A minibinder against a bacterial RES domain-containing protein

A tryptophan on one of the target's strands was the landmark of this site, where a helix and a strand of a 64-residue minibinder met a bacterial RES domain-containing protein. All structures and outcomes here were computed predictions, and none was measured in a laboratory.

Target sequence: MILFRHGDRRYPFFWEQPAQPIGRWHGTDEGPVQYLADTSHGAWAEYLRHEEIVDEVDLAGVERAFWAIEVDVDDLKPAALPYAVMTGDQDTYEQCRSEARHLRDDGSPGFTAPSAALVNDGATGHRVDGGIHDGPPRDGVNYILFGRWPEAVGWTVVDRGRPPVRLLPRVRHFST

Starting binder sequence: MLKEVKAKIRAIDLDTGETRDYPFSYEAPEDISEQEAKIISVEVSEEKVGLPKSVRLIGVSVEL

Folding the sequences together gives this model.
Amino acid sequence: MILFRHGDRRYPFFWEQPAQPIGRWHGTDEGPVQYLADTSHGAWAEYLRHEEIVDEVDLAGVERAFWAIEVDVDDLKPAALPYAVMTGDQDTYEQCRSEARHLRDDGSPGFTAPSAALVNDGATGHRVDGGIHDGPPRDGVNYILFGRWPEAVGWTVVDRGRPPVRLLPRVRHFST
Amino acid sequence: MLKEVKAKIRAIDLDTGETRDYPFSYEAPEDISEQEAKIISVEVSEEKVGLPKSVRLIGVSVEL
């Protein structure tokens, strides 16, 4: 399965240490936890949401490595939380972290969750039939992986990439 | 308004260590960037080229 991630071009595509910047699914020193999107737009939307970029003019200086990562995760189960909790603002993060701790302590290698960064039905993807067409609208899916994944193969599709302008209206921004 | 994008996906076989290039093409808007074409080509590659489970993608090139 090919999954996507943006990153700082100076660093590897995966975390290897418990010390990792905190996120929706892990707290202080609870790493390594890997966050992957099922679509390129889902990966870019994570950047746009985190950096709070809403206008095209703010894209001009963006230079992010864009990774394609191949990993065997076809049998991961979805997290058992309400959709609004998994896609909510920062006030939902501690409930997400508590569920992630439970899944990790039970021995799960990872789980799936809806993208918090894409709006509902915001992951159309692409299909090719003579030309490029939008895929059917659907929710984006994030793959949340616990620990190190040494068999995963990652490579930079672009070294100094930026989100496409047309993605800006599809991002679920913080409302607080 | 459309132009042909010629994509080539490079993959390595984890069992043999051999690399192969998997070409395909598609029509895209004339103003498509090289970056966008590379990302789209990778994203659609699993559907277009029918790769064995033993291979991993390691590169992409496009000709616009």

That tryptophan, Trp155, lay against the binder's Val42, Leu57 and Val60. The binder's helix also reached the target's Phe4, Phe66 and His126, while its second strand formed backbone hydrogen bonds with the target's Gly130 and Ile132. Each mutant was made from the running best, initially the starting design, and compared with it.

With arginine 56 changed to glutamate, binding was predicted to be poorer. Arg56, on the binder's third strand, had rested against the target's Glu70 and Val153. The mutant could not be placed reliably, but a negative charge beside Glu70 was a plausible source of repulsion.

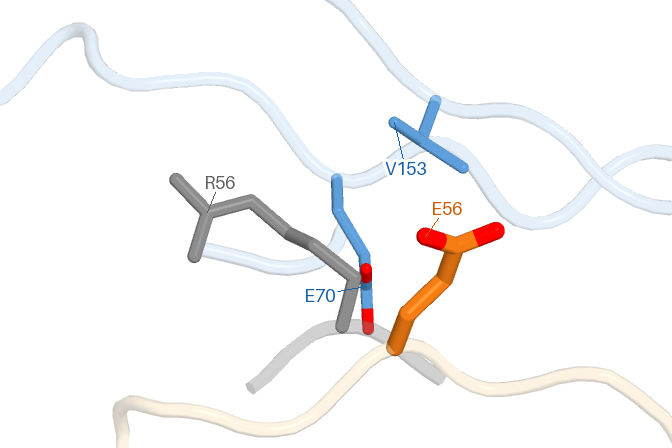
Arginine 56 to glutamate near the target's Glu70 and Val153, with the old side chain gray, the new one orange and target residues blue. The close-ups each come from a single predicted structure, whose polar contacts are dashed; the text goes by what most predictions agree on, which may be fewer bonds.

The histidine mutant at glutamate 43 was a far weaker binder in the model. From the helix, Glu43 had touched the target's Phe4 and hydrogen-bonded to His126 and to both the side chain and backbone of Ser40. The mutant's position was uncertain, and a neutral ring probably could not accept hydrogen bonds as the carboxylate had.

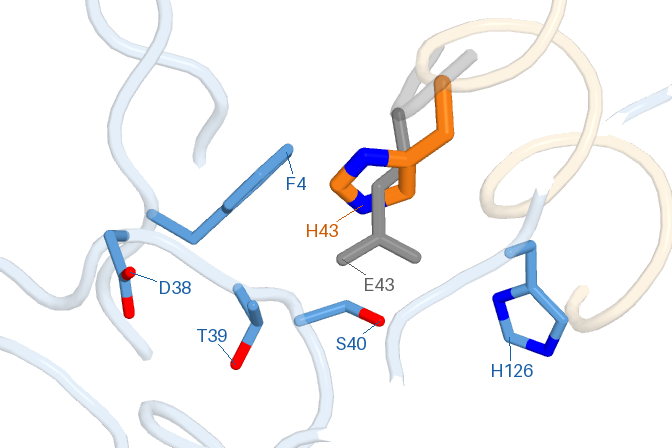
Glutamate 43 to histidine, laid onto the earlier pose, with the target's Phe4, Ser40 and His126.

A binder carrying isoleucine 58 to glutamate and valine 60 to arginine was predicted to underperform the running best. On the third strand, Ile58 had grazed the target's Trp155 and Val60 had sat against it. No dependable complex emerged. Charged side chains may have suited that ring poorly, though the loss could not be divided between them.

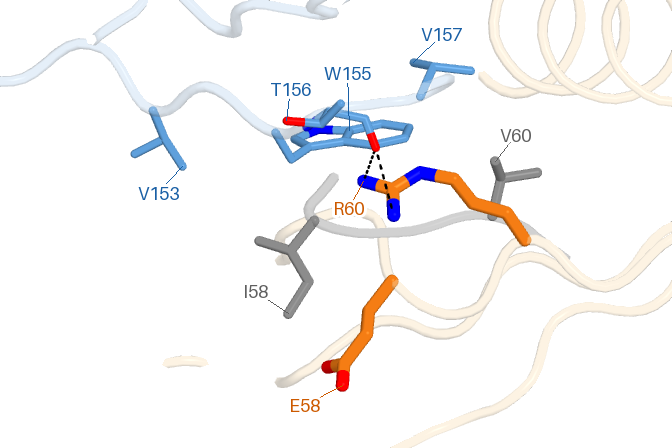
Isoleucine 58 to glutamate and valine 60 to arginine, with the target's Val153, Trp155 and Val157.

When glutamate 27 became arginine and glutamate 43 became alanine, expected binding was far poorer, and the docking was uncertain. Glu27 had bonded to the target's Gly130 and Ile132 through its backbone, which arginine could in principle also do. Alanine could make none of Glu43's side-chain hydrogen bonds, so it was the likelier cause, although it was not tested alone.

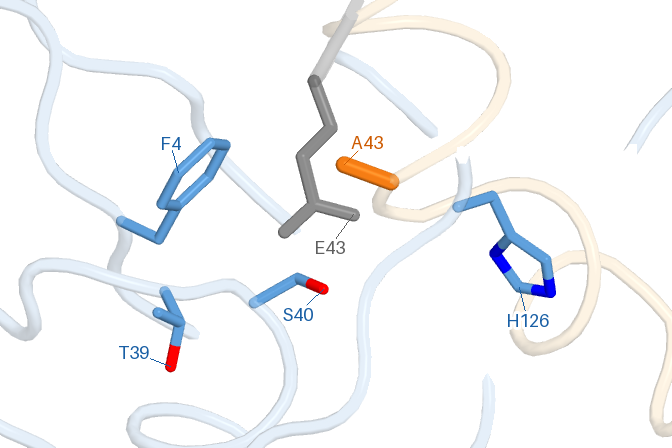
Glutamate 43 to alanine, with the target's Phe4, Ser40 and His126.

The isoleucine 58 to aspartate mutant was a weaker predicted binder than the running best. Both residues only brushed the target's Trp155, so the contacts did not explain the loss. Aspartate favors strands much less than isoleucine, which may have mattered.

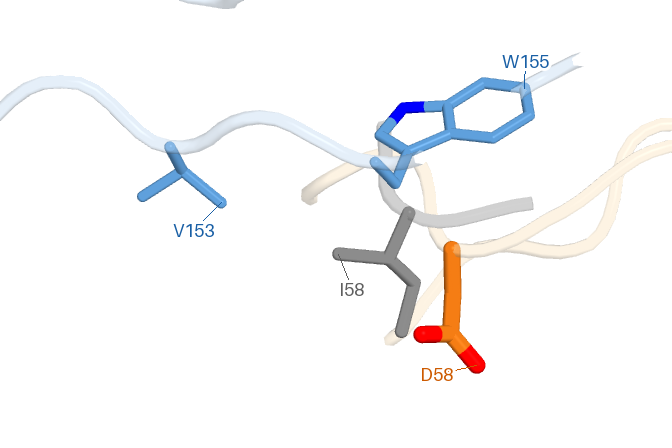
Isoleucine 58 to aspartate, with the target's Val153 and Trp155.

Carrying isoleucine 58 to leucine, the binder again fell below the running best in predicted binding. The faint contact with the target's Trp155 gave way to an unresolved binding mode, although the side chain stayed hydrophobic. Glutamate, aspartate and leucine all lack isoleucine's branch at the beta carbon, suggesting that this branch helped hold the strand in shape.

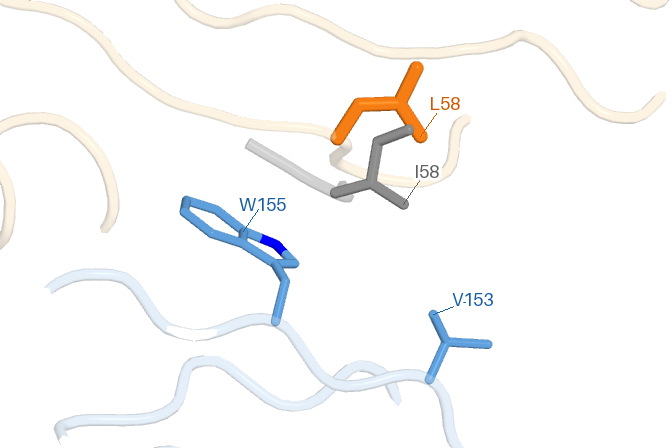
Isoleucine 58 to leucine, with the target's Val153 and Trp155.

If isoleucine 40 was changed to leucine, binding was likely to be poorer. Ile40 had nestled against the target's His126 and Ile132 from the helix, and the mutant found no trustworthy placement. As the two residues are isomers, the fit apparently depended on shape.

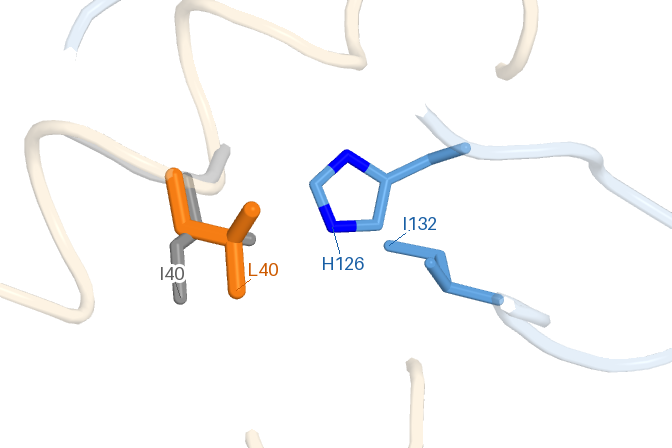
Isoleucine 40 to leucine, with the target's His126 and Ile132.

The mutant combining lysine 38 to glutamate with arginine 56 to lysine was a weaker binder by prediction. On the helix, Lys38 had skimmed the target's Val157 and Val158, while Glu38 settled against Val158, as did the binder's Ile39. Lys56 kept the arginine's contacts and added a salt bridge to the target's Glu70, but the binder's Leu57 lost its backbone hydrogen bond to that residue. The new ion pair thus brought no net gain, and neither replacement could be singled out.

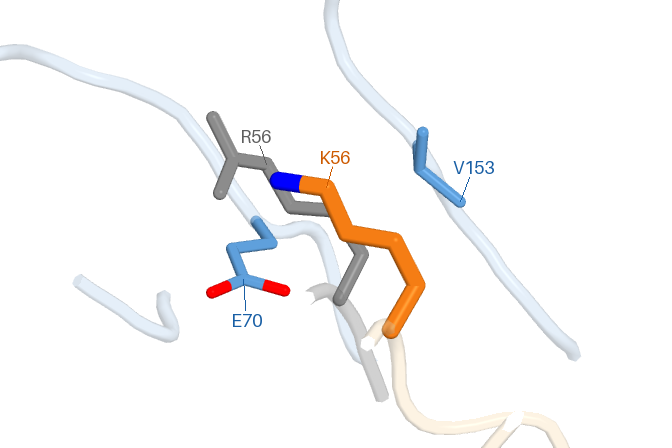
Arginine 56 to lysine, with the target's Glu70 and Val153.

The binder with glutamine 35 to tyrosine was computed to trail the running best by a wide margin. Gln35, on the helix, had lain against the target's Val158 and Gly161 and hydrogen-bonded to the backbone of Arg162. The mutant had no clear docking position, perhaps because a rigid ring could not follow that loop as the slim amide did.

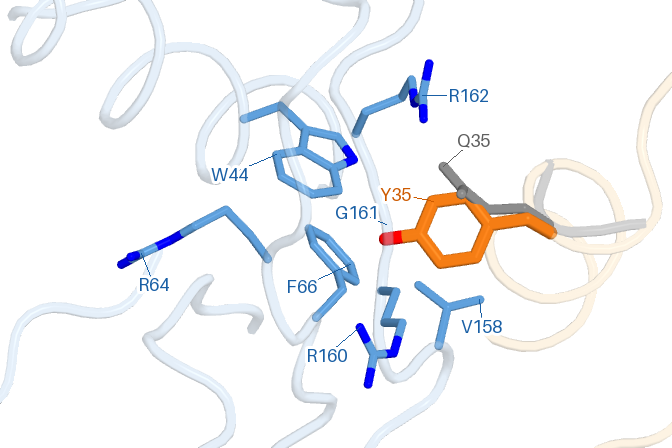
Glutamine 35 to tyrosine, laid onto the earlier pose, with the target's Val158, Gly161 and Arg162.

With leucine 51 changed to phenylalanine, binding was predicted to be better, and this mutant became the running best. Neither residue at this loop position made lasting contact with the target, so the contacts offered no explanation. The larger ring may have steadied the binder's own fold.

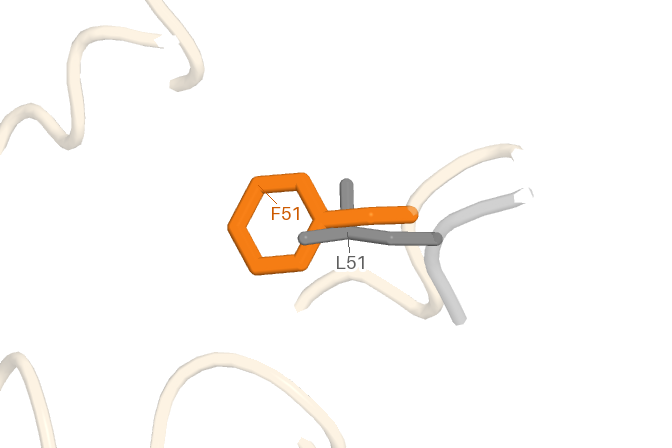
Leucine 51 to phenylalanine, with no target residue close enough to be drawn.

The valine 42 to tyrosine mutant, set against the new running best, was a far weaker predicted binder. Val42 had fitted among the target's Phe4, Trp155 and Val157. No convincing complex formed with tyrosine, which was probably too large for that hydrophobic space.

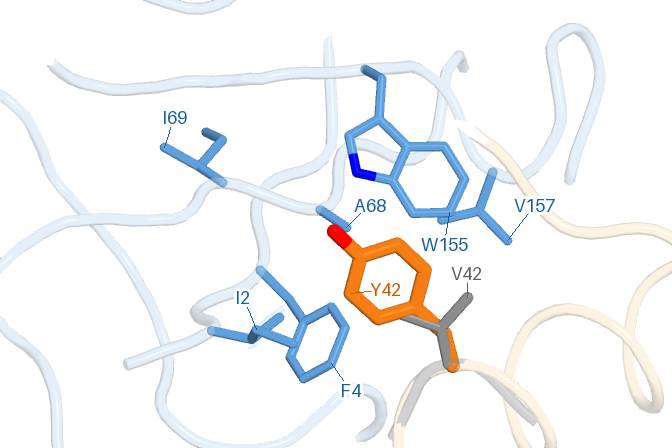
Valine 42 to tyrosine, laid onto the earlier pose, with the target's Phe4, Trp155 and Val157.

A binder carrying lysine 38 to leucine fell far short of the running best in modelled binding. Leucine leaned on the target's Val158 just as lysine had, so the contacts left the drop unexplained. Both replacements tried here removed a positive charge, which may have been useful.

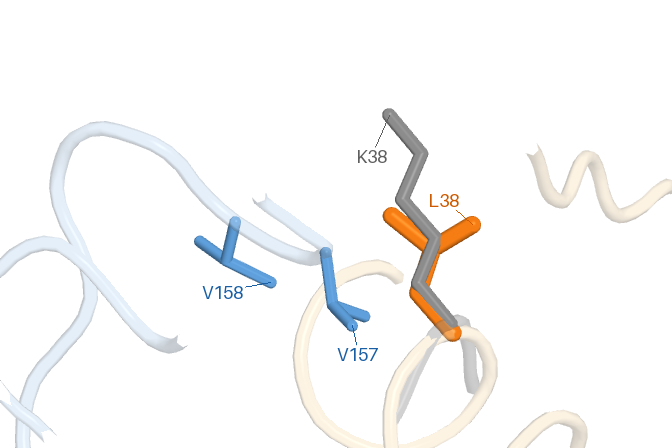
Lysine 38 to leucine, with the target's Val157 and Val158.

When isoleucine 39 became tyrosine, expected binding was far poorer. Ile39 had met the target's Phe66 from the helix. Tyrosine also reached Ser40, Trp44, Val157 and Val158, and hydrogen-bonded to Trp44 and the Arg162 backbone. The binder's Gln35 gained a hydrogen bond to the target's Arg160 backbone, and Arg56 a salt bridge to Glu70. However, the binder's Val44 left the target's His126, and Leu57 lost its backbone bond to Glu70. The ring may have won its contacts by pushing the binder out of position.

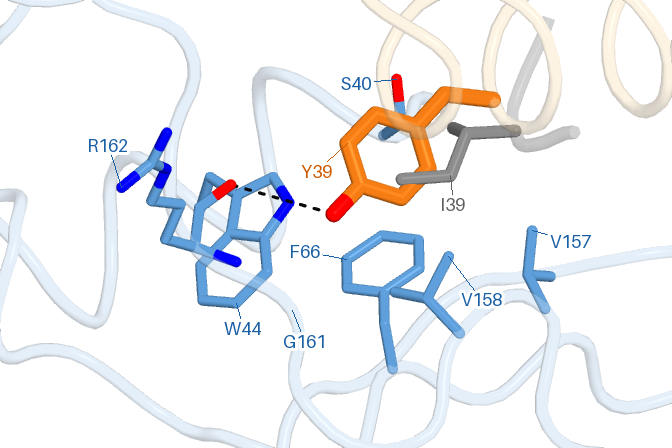
Isoleucine 39 to tyrosine, with the target's Ser40, Trp44, Phe66 and Arg162.

The mutant with isoleucine 32 to leucine and glutamate 47 to proline was a stronger predicted binder, and both replacements joined Phe51 in the running best. Loop position 32 stayed clear of the target. Glu47, late in the helix, had grazed the target's Arg127 and Val128, whereas proline made no steady contact, and the binder's Ile39 now reached the target's Val157. A small reshaping of the binder was possible, but neither replacement could be credited alone.

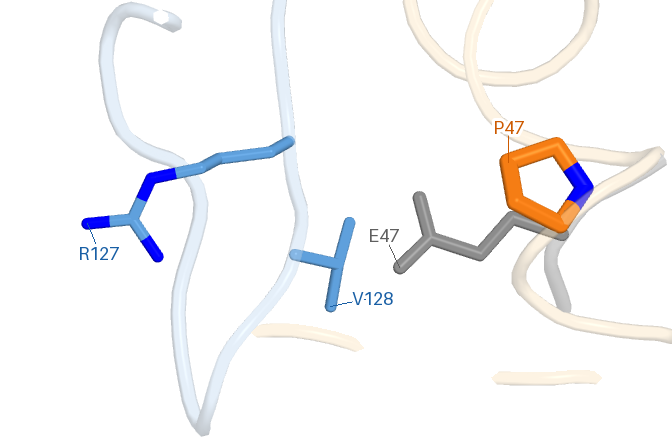
Glutamate 47 to proline, with the target's Arg127 and Val128.

Carrying isoleucine 40 to threonine, the binder was predicted to underperform the running best badly. Threonine lost the target's Ile132 and only just reached His126. The binder's Val44 shifted to Ile132, and both it and Tyr26 lost the target's Val128. Taken with the leucine result, this suggested that the spot needed isoleucine's hydrophobic bulk as well as its branching.

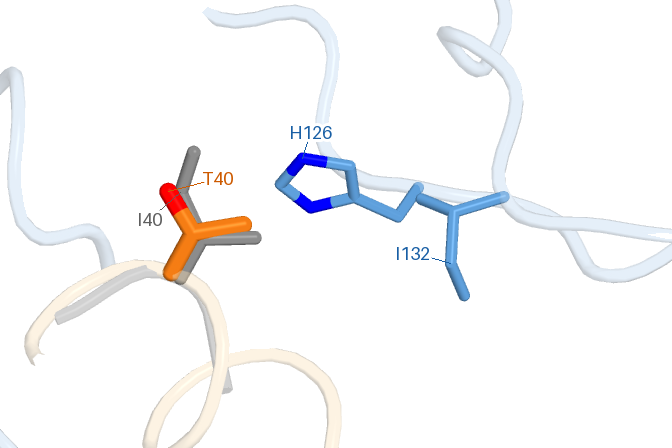
Isoleucine 40 to threonine, with the target's His126 and Ile132.

If valine 42 was changed to alanine, binding was likely to be far poorer. Alanine still touched the target's Trp155 and Val157, and the binder's Ile39 picked up Val158, but a lone methyl group presumably left the space underfilled. A larger and a smaller residue had now both fared much worse than valine.

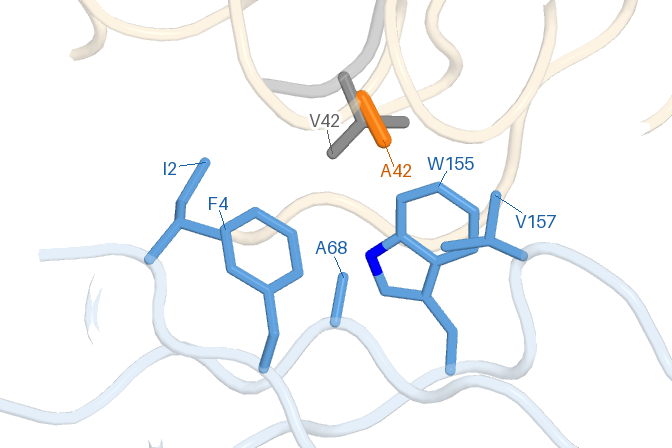
Valine 42 to alanine, with the target's Phe4, Trp155 and Val157.

The lysine 48 to glutamate mutant was a stronger binder in the model and was kept. Both residues lay against the target's Val128 from the end of the helix, so the contacts did not account for the gain. The reversed charge may have suited the surroundings better, though no salt bridge appeared at this position.

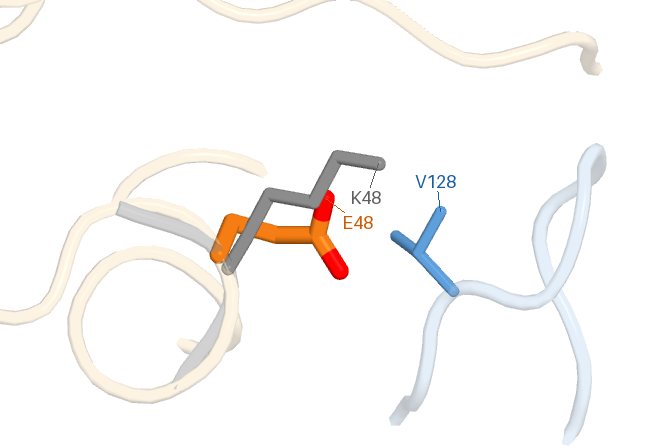
Lysine 48 to glutamate, with the target's Val128.

That mutant was the overall best, carrying Leu32, Pro47, Glu48 and Phe51. It was predicted to bind far better than the starting design, with a confidently modelled interface.

Final binder sequence: MLKEVKAKIRAIDLDTGETRDYPFSYEAPEDLSEQEAKIISVEVSEPEVGFPKSVRLIGVSVEL

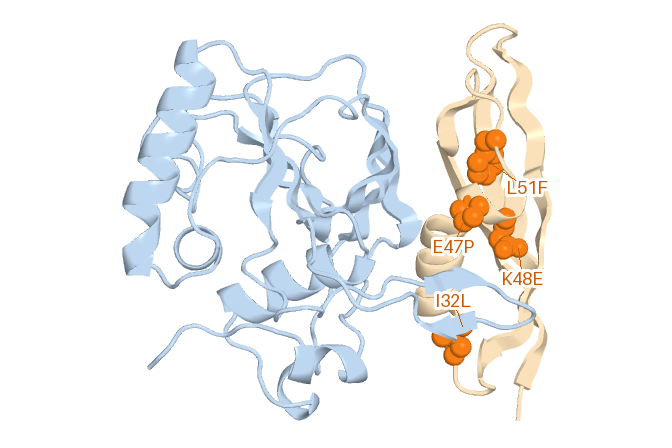
The final complex, with the target pale blue, the binder pale orange and side chains differing from the start as orange spheres.

Overall, the predictions favored closely fitted aliphatic side chains on the binder's helix: Val42 among the target's Phe4, Trp155 and Val157, Ile39 against Trp44 and Phe66, and Ile40 against His126 and Ile132. They also favored a carboxylate at binder position 43 for the target's Ser40 and His126, and a slim amide at 35 for the backbone of the Arg160 to Arg162 loop. On the flanks, the final design retained backbone bonds from Glu27 to the target's Gly130 and Ile132 and from Leu57 to Glu70 and Trp155, and its Glu36 paired with the target's Arg166. Lys38, Arg56, Ile58 and Val60 were best left alone among the options tried.

The predictions disfavored rings at binder positions 35, 39, 42 and 43, smaller residues at 40 and 42, and an acid facing the target's Glu70. Extra contacts did not guarantee better predicted binding, and the gains came from the binder's loops and the end of its helix, with the core left intact.